# Nanobody swaps against a cyanobacterial DUF2783 protein

The target is a DUF2783 domain-containing protein from Cyanobacteriota.

Target sequence: MTTQAQISPQTDAYYSLIDQLLQCPSGSEPELLNQHRDLLDLQFVQTLLQVAAMLAHQDQQEASQFLVFIARELAQQLKASAQAVTNAE

Starting nanobody, numbered sequentially along its chain: QVQLVESGGGLVQTGGSLRLSCAASGRTISDYIMGWFRQAPGKEREFVSSISKSGSKAFYANSVKGRFTISRDNAKNTVYLQMNSLKAEDTAVYYCAAAENNPGDPGDISGYEYWGQGTQVTVSS

Predicted starting complex, target first:
Amino acid sequence: MTTQAQISPQTDAYYSLIDQLLQCPSGSEPELLNQHRDLLDLQFVQTLLQVAAMLAHQDQQEASQFLVFIARELAQQLKASAQAVTNAE
Amino acid sequence: QVQLVESGGGLVQTGGSLRLSCAASGRTISDYIMGWFRQAPGKEREFVSSISKSGSKAFYANSVKGRFTISRDNAKNTVYLQMNSLKAEDTAVYYCAAAENNPGDPGDISGYEYWGQGTQVTVSS
């Protein structure tokens, strides 16, 4: 099928990291995320939530919950960093 | 319906270890996501760790990753929190909690319907 939209290198990197998160041993997630810190932005949080929604629709509740948890933790970290910069100014 | 009782808290020195237990009664924990939360003086209750109904996935707050381990023993109807390399900032009342309605976010406190009374953990230098 040749109608697939062109995927940007960053979008492909997001999906690759999500696949690794889903397959990595429980407890290895912090190290994996730390290796890819340059990808941990708001767009990645949104991508996590989109994939989690698809997994929930496919009745893969535990995998969905896992991605939602990571998205929440990253969103909190991004919010905390933004607030720290604001308060320092 | 499910009743939760924590135990294992106490006074420990920095770098030490404690194992918390949460004994459940009334219902089997196999139907619940089980979690640990904590509340330090002057702070809101915060997520520490939780474990999926199947036990296949465990979730940890960043502040405890690598130091704390959650586990469940459905045969004993009990959940554990092994706490290693304890720090002063780990001082809090620790609460066991259970979520029956499959919450989309296992770290969201609002998804936990049943709570224990708490057990005090104090880490001193």

All structures and binding outcomes here are computational estimates, and none has been measured.

## The CDR3 and CDR2 loops

The template, meaning the best design so far, is initially the starting nanobody, whose position on the target is too uncertain to assign contacts. What is the expected binding outcome of N102K/G104S, both in CDR3?

Result: Probably diminished binding. The candidate cannot be placed reliably either, so contacts offer no explanation.

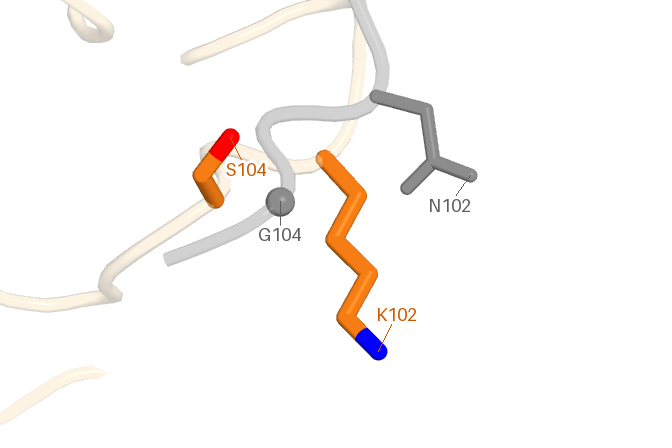
N102K/G104S with the old binder laid onto the new pose, old side chains gray and new ones orange, and no target residue (blue in these close-ups) near enough to draw. These views use one predicted model apiece and draw its polar contacts as dashes; the description keeps to bonds found in a majority of the models.

Is the interaction likely to be reinforced by A58N/P106S, which changes one residue in CDR2 and one in CDR3, neither with known contacts?

Result: No, it is likely undermined. The binding position remains unresolved, and the cause is unclear.

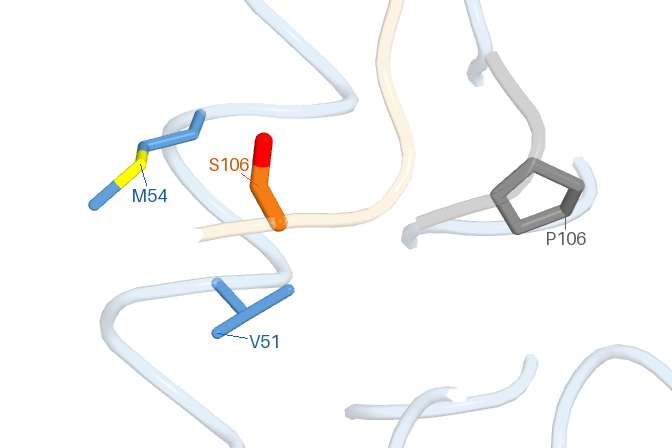
P106S near target V51 and M54, with the old binder laid onto the new pose.

K57 in CDR2 and P103 in CDR3 also have no assignable partners. Does K57R/P103L compromise binding?

Result: No, it is a large predicted improvement, and this candidate becomes the template. A defined complex emerges. R57 hydrogen-bonds to the backbone of target L22 and rests against target F66, while the L103 backbone bonds to target Q65. Arginine's flat, donor-rich tip may suit this site, and losing proline may free the CDR3 backbone, but the two contributions cannot be separated.

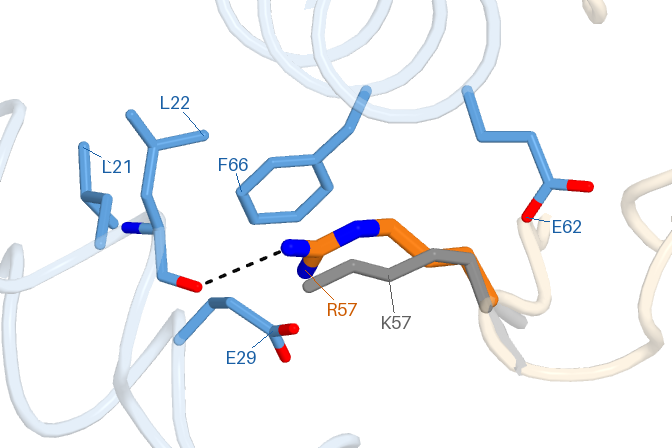
K57R among target L21, L22, E29, E62 and F66.

## Around target E62, F66 and F69

R57 holds the target's L22 backbone and F66 ring, and P106 lies against target Q65 and F69. If R57W/P106S went into the binder, would the complex be more or less stable?

Result: Far less stable, by prediction. The model no longer settles on a binding position. Tryptophan lacks arginine's charge and flexible reach, and serine lacks proline's rigid nonpolar ring, so either swap could be responsible.

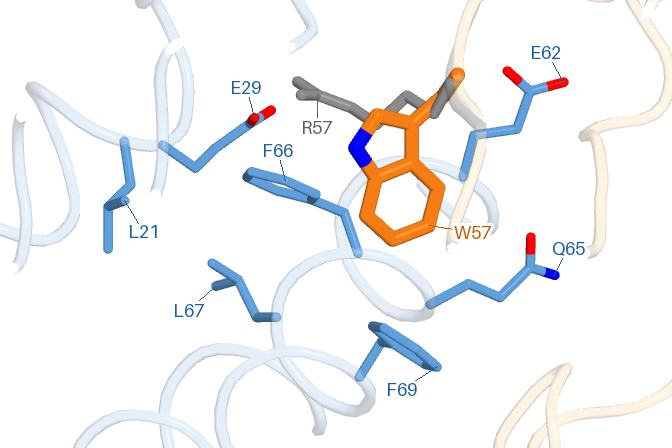
R57W laid onto the earlier design's pose, near target L21, E29, E62 and F66.

S56 in CDR2 hydrogen-bonds to target E62, while G107 in CDR3 only grazes target F69 and R72. What is the expected outcome of S56R/G107S?

Result: Probably much diminished binding. S107 gains contact with target F69 and a hydrogen bond to target R72, but R56 merely brushes target S26 and E62. The lost serine bond is a plausible cause, since a long side chain may be unable to replace it at such close range, even with a favorable charge.

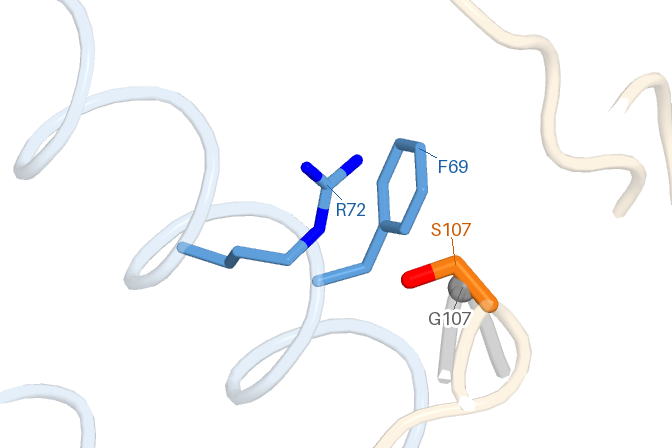
G107S beside target F69 and R72.

I33 in CDR1 skims target Q65, and S54 in CDR2 bonds to target E62 through both backbone and side chain. Is the interaction likely to be reinforced by I33N/S54K?

Result: No, it is likely undermined severely. N33 stays marginal. K54 keeps the backbone bond and leans on target E62, but forms no salt bridge to replace the hydroxyl's bond. This glutamate seems to prefer short donors, although I33N may share the blame.

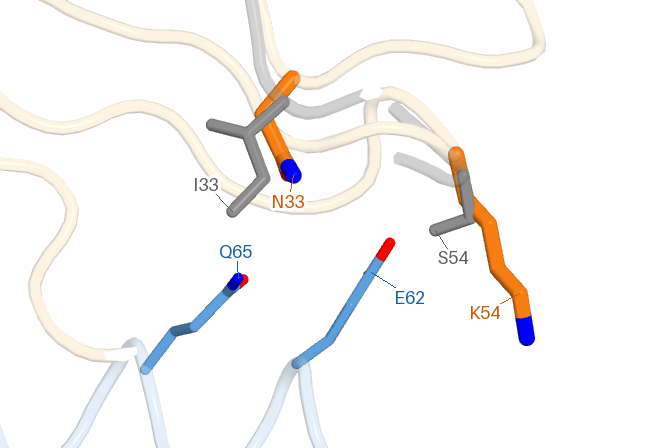
S54K and I33N near target E62 and Q65.

Beside R57, with its contacts to target L22 and F66, the binder's F59 nestles against target F66 and F69. Does R57V/F59V compromise binding?

Result: Yes, it is predicted to compromise it heavily. The nanobody docks differently, with V57 against target L55 and V59 against target M54 and Q58. Two valines are probably too short to sustain the original site, and neither offers a side-chain hydrogen bond.

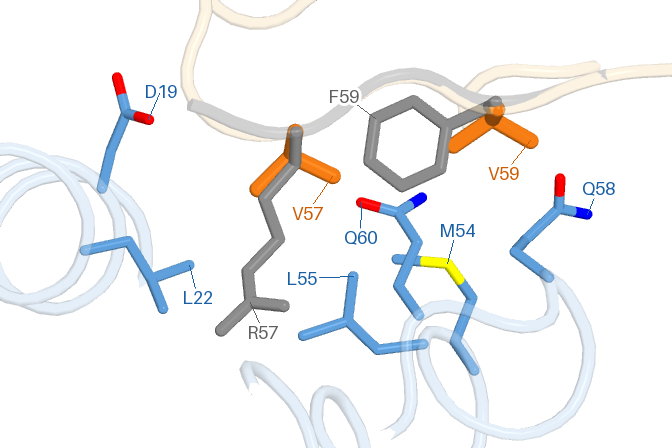
R57V/F59V near target L22, M54, L55 and Q58, with the old binder laid onto the new pose.

## Along the helical face from target E62 to R72

A58 has no lasting contact with the target, and G107 sits just within reach of target F69 and R72. With A58S/G107A, would the complex be more or less stable?

Result: More stable, in the prediction, and both swaps enter the template. A107 now fits against target F69 and R72, while S58 still has no steady partner. A methyl group filling a small gap is the likelier explanation, though an indirect effect of S58 is possible.

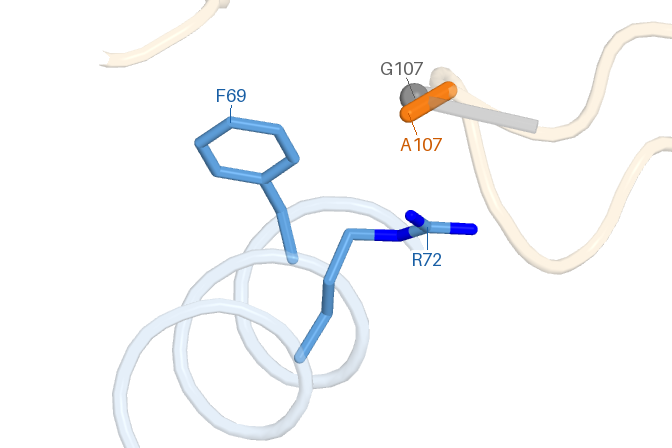
G107A next to target F69 and R72.

D105 in CDR3 forms a salt bridge with target R72 and lies against target V68. What is the expected binding outcome of D105L?

Result: Probably a steep loss of binding, with no dependable placement of the nanobody. Leucine could in principle suit the neighboring valine, but it cannot pair with arginine. Because this swap comes alone, it shows that the predicted interface depends on aspartate here, probably through the salt bridge.

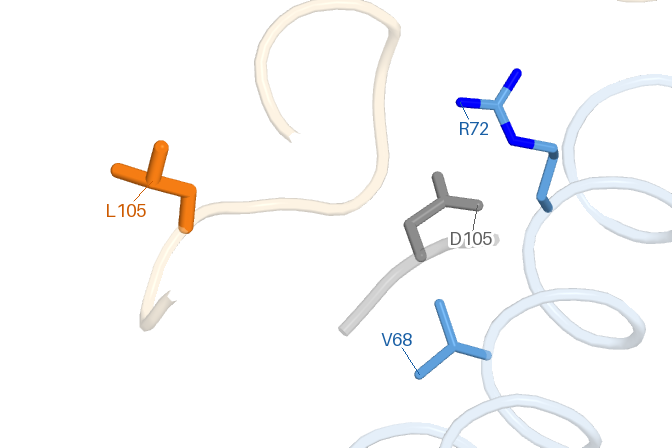
D105L laid onto the earlier design's pose, beside target V68 and R72.

S52 in CDR2 touches and hydrogen-bonds to target E62, and N101 in CDR3 bonds to target Q65 through backbone and side chain. Is the interaction likely to be reinforced by S52R/N101D?

Result: No, it is likely much weakened, and the docking becomes uncertain. Arginine may be too long for the space at 52, while aspartate removes the amide donor at 101 and adds a charge. Their separate effects are unknown.

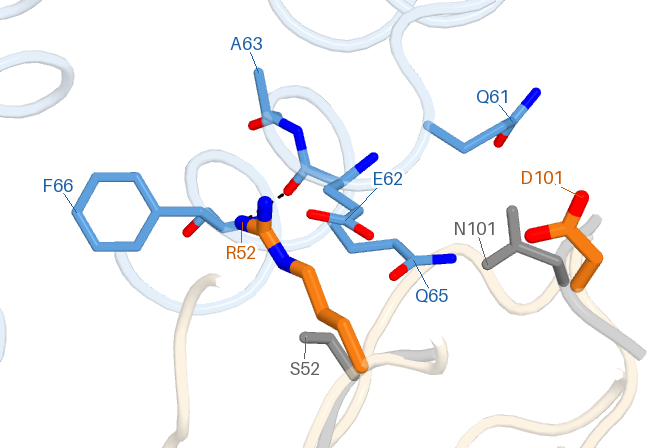
S52R/N101D near target Q61, E62, Q65 and F66.

F59 contacts the rings of target F66 and F69, whereas G104 makes only glancing contact with target Q65 and V68. Does F59V/G104R compromise binding?

Result: Yes, the predicted loss is large, and no reliable arrangement is found. This is another setback involving F59V, which suggests that the aromatic ring matters. However, a bulky arginine could also disturb the CDR3 loop.

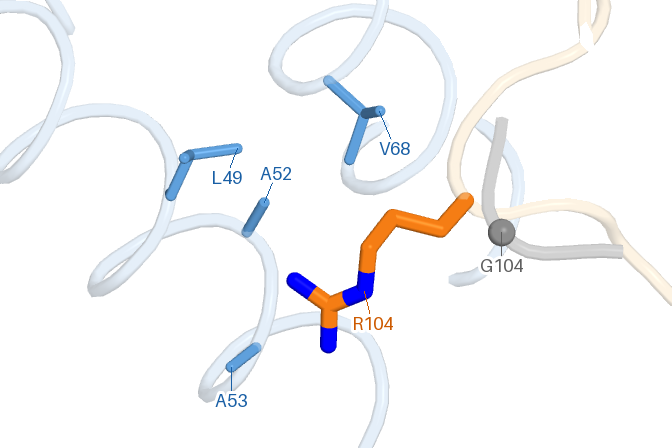
G104R laid onto the earlier design's pose, near target L49, A52, A53 and V68.

## Position 52 and the CDR3 rim

S52 still sits against target E62 and donates a hydrogen bond to it. Would S52L alone make the complex more or less stable?

Result: More stable, as modelled, and L52 joins the template. Leucine gives up the hydrogen bond but lies across both target E62 and Q65, whose side chains have nonpolar stems. R57 also gains bonds to the backbones of target L21 and C24, plus a salt bridge with target E29. Better filling at 52 seems to seat CDR2 so that the arginine engages more fully.

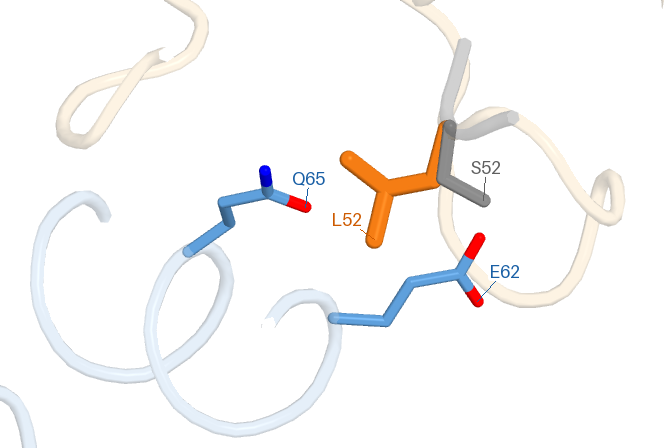
S52L beside target E62 and Q65.

L103 reaches target Q65 only through a backbone hydrogen bond. What is the expected binding outcome of L103T?

Result: Probably unchanged binding, so the template keeps leucine. T103 makes the same backbone bond, which suggests that the main chain matters more here than the side chain.

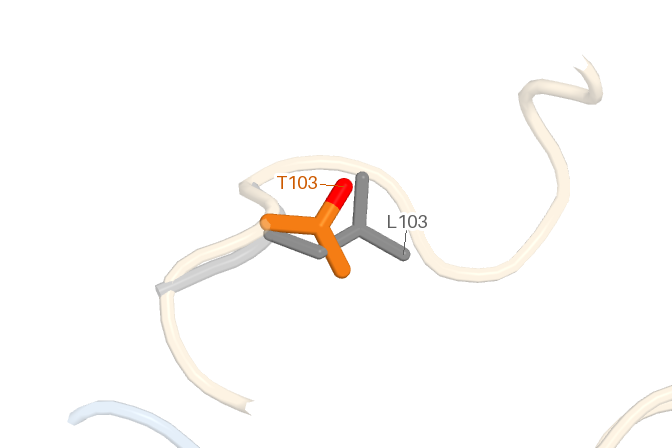
L103T, with no target residue close enough to be drawn.

G104 lightly brushes target Q65 and V68, and D108 is at the edge of contact with target R72. Is the interaction likely to be reinforced by G104T/D108E?

Result: No, it is likely left about as is, and neither swap is kept. T104 meets target V68, and E108 forms a salt bridge with target R72. The new contacts bring no clear gain, perhaps because D105 already pairs with that arginine or because replacing glycine has an offsetting cost.

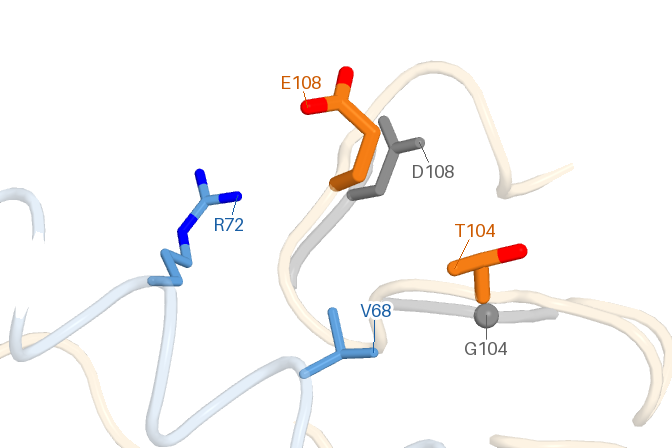
G104T/D108E beside target V68 and R72.

S56 donates a hydrogen bond to target E62, while D108 remains peripheral to target R72. Does S56A/D108T compromise binding?

Result: Yes, it is predicted to weaken it. A56 only skims target S26 and E62, and T108 stays marginal. Both replacements tried at 56 lose the hydroxyl's bond, which points to that bond as useful, although removing a negative charge near target R72 may also count.

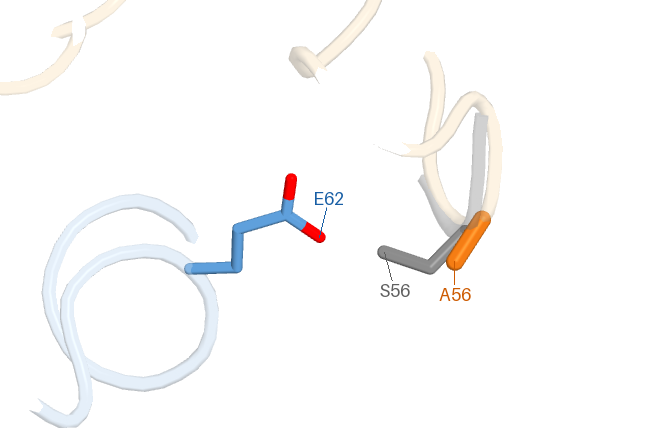
S56A next to target E62.

## The polar contacts with target R72, Q65 and E62

D105 pairs with target R72 and touches target V68. If D105E went into the binder, would the complex be more or less stable?

Result: Much less stable, according to the model. E105 still touches target V68, but the salt bridge disappears, and A107 loses its contact with target R72 too. The charge is the same, so the extra methylene probably puts the carboxylate in the wrong place. This position appears to need aspartate's length as well as its charge.

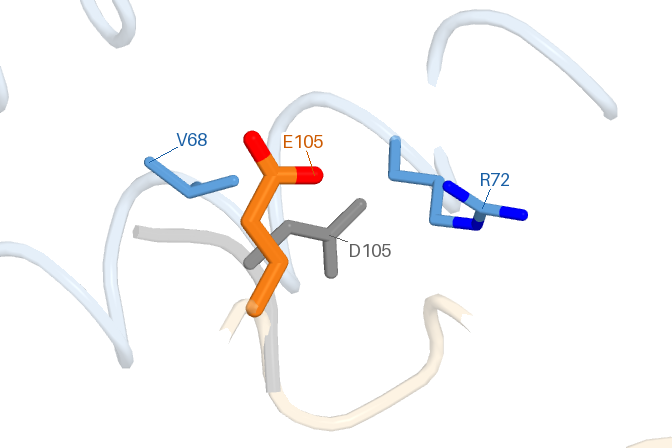
D105E beside target V68 and R72.

N101 holds target Q65 by backbone and side chain, and D108 hardly reaches target R72. What is the expected outcome of N101S/D108T?

Result: Probably diminished binding. S101 keeps only the backbone bond, T108 remains peripheral, and P106 loses contact with target F69. Serine may be too short to reach the glutamine and steady the loop. D108T is common to this setback and the one with S56A, however, so it could contribute to both.

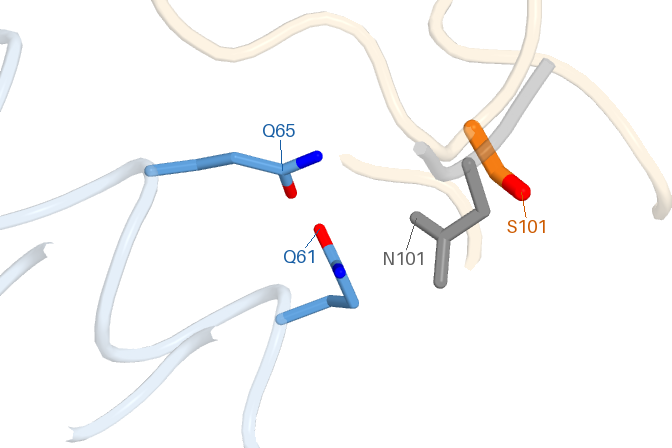
N101S near target Q61 and Q65.

F59 lies against target F66 and F69, and D105 contacts target V68 and R72. Is the interaction likely to be reinforced by F59Y/D105G?

Result: No, it is likely badly undermined, and the binding position becomes indeterminate. Given the single swaps at 105, losing the aspartate could account for this by itself. Whether 59 tolerates tyrosine remains open.

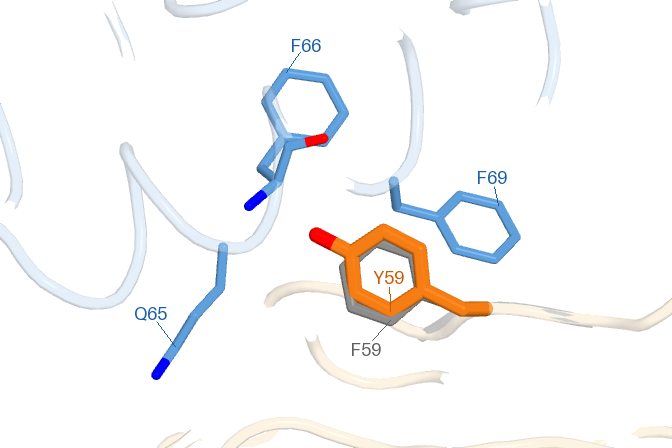
F59Y laid onto the earlier design's pose, near target Q65, F66 and F69.

L52 spans target E62 and Q65, whereas I109 in CDR3 has no persistent target contact. Does L52S/I109A compromise binding?

Result: Yes, by a wide predicted margin. S52 touches only target E62, and A109 also has no steady partner. K53 loses its backbone bond to target E62, and R57 loses its bonds to target L21 and C24. This partly reverses the gains seen with S52L and supports the idea that leucine positions CDR2, though I109A may add a cost within the nanobody.

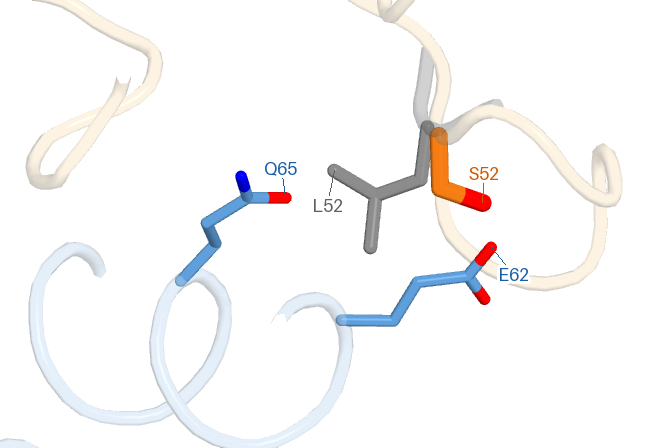
L52S beside target E62 and Q65.

## What this target wants

The best design carries S52L/K57R/A58S/P103L/G107A. It has a confidently modelled interface and is predicted to bind far better than the starting nanobody.

Final sequence: QVQLVESGGGLVQTGGSLRLSCAASGRTISDYIMGWFRQAPGKEREFVSSILKSGSRSFYANSVKGRFTISRDNAKNTVYLQMNSLKAEDTAVYYCAAAENNLGDPADISGYEYWGQGTQVTVSS

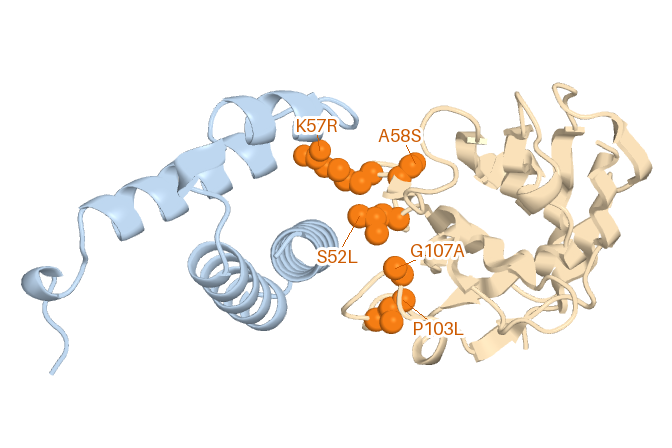
The whole final complex, with the target pale blue, the binder pale orange and side chains that differ from the start as orange spheres.

The predictions favor a binder that covers the helical face from target E62 to E73 and reaches across to target L21, L22, C24 and E29. In CDR2, arginine at 57 makes that reach, bonding to the backbone of the first three and pairing with the glutamate. Leucine at 52 appears to support it. Target E62 is held by the backbones of K53 and S54 and by short hydroxyl side chains at 54 and 56.

The aromatic patch of target F66 and F69 favors nonpolar cover, chiefly from F59, with framework F47, P106 and a small alanine at 107 against target F69. Framework K65 of the binder adds a salt bridge to target E73. In CDR3, the clearest preference is aspartate at 105 for target R72. Target Q65 takes bonds from asparagine at 101 and from the backbone at 103, where leucine and threonine serve about equally.

The predictions argue against changing the length or charge of residue 105. With less certainty, since these swaps come in pairs, they also disfavor replacing R57, shrinking F59 or putting long basic side chains at 52, 54 or 56. Around both target E62 and R72, a side chain's fit appears to matter at least as much as its charge.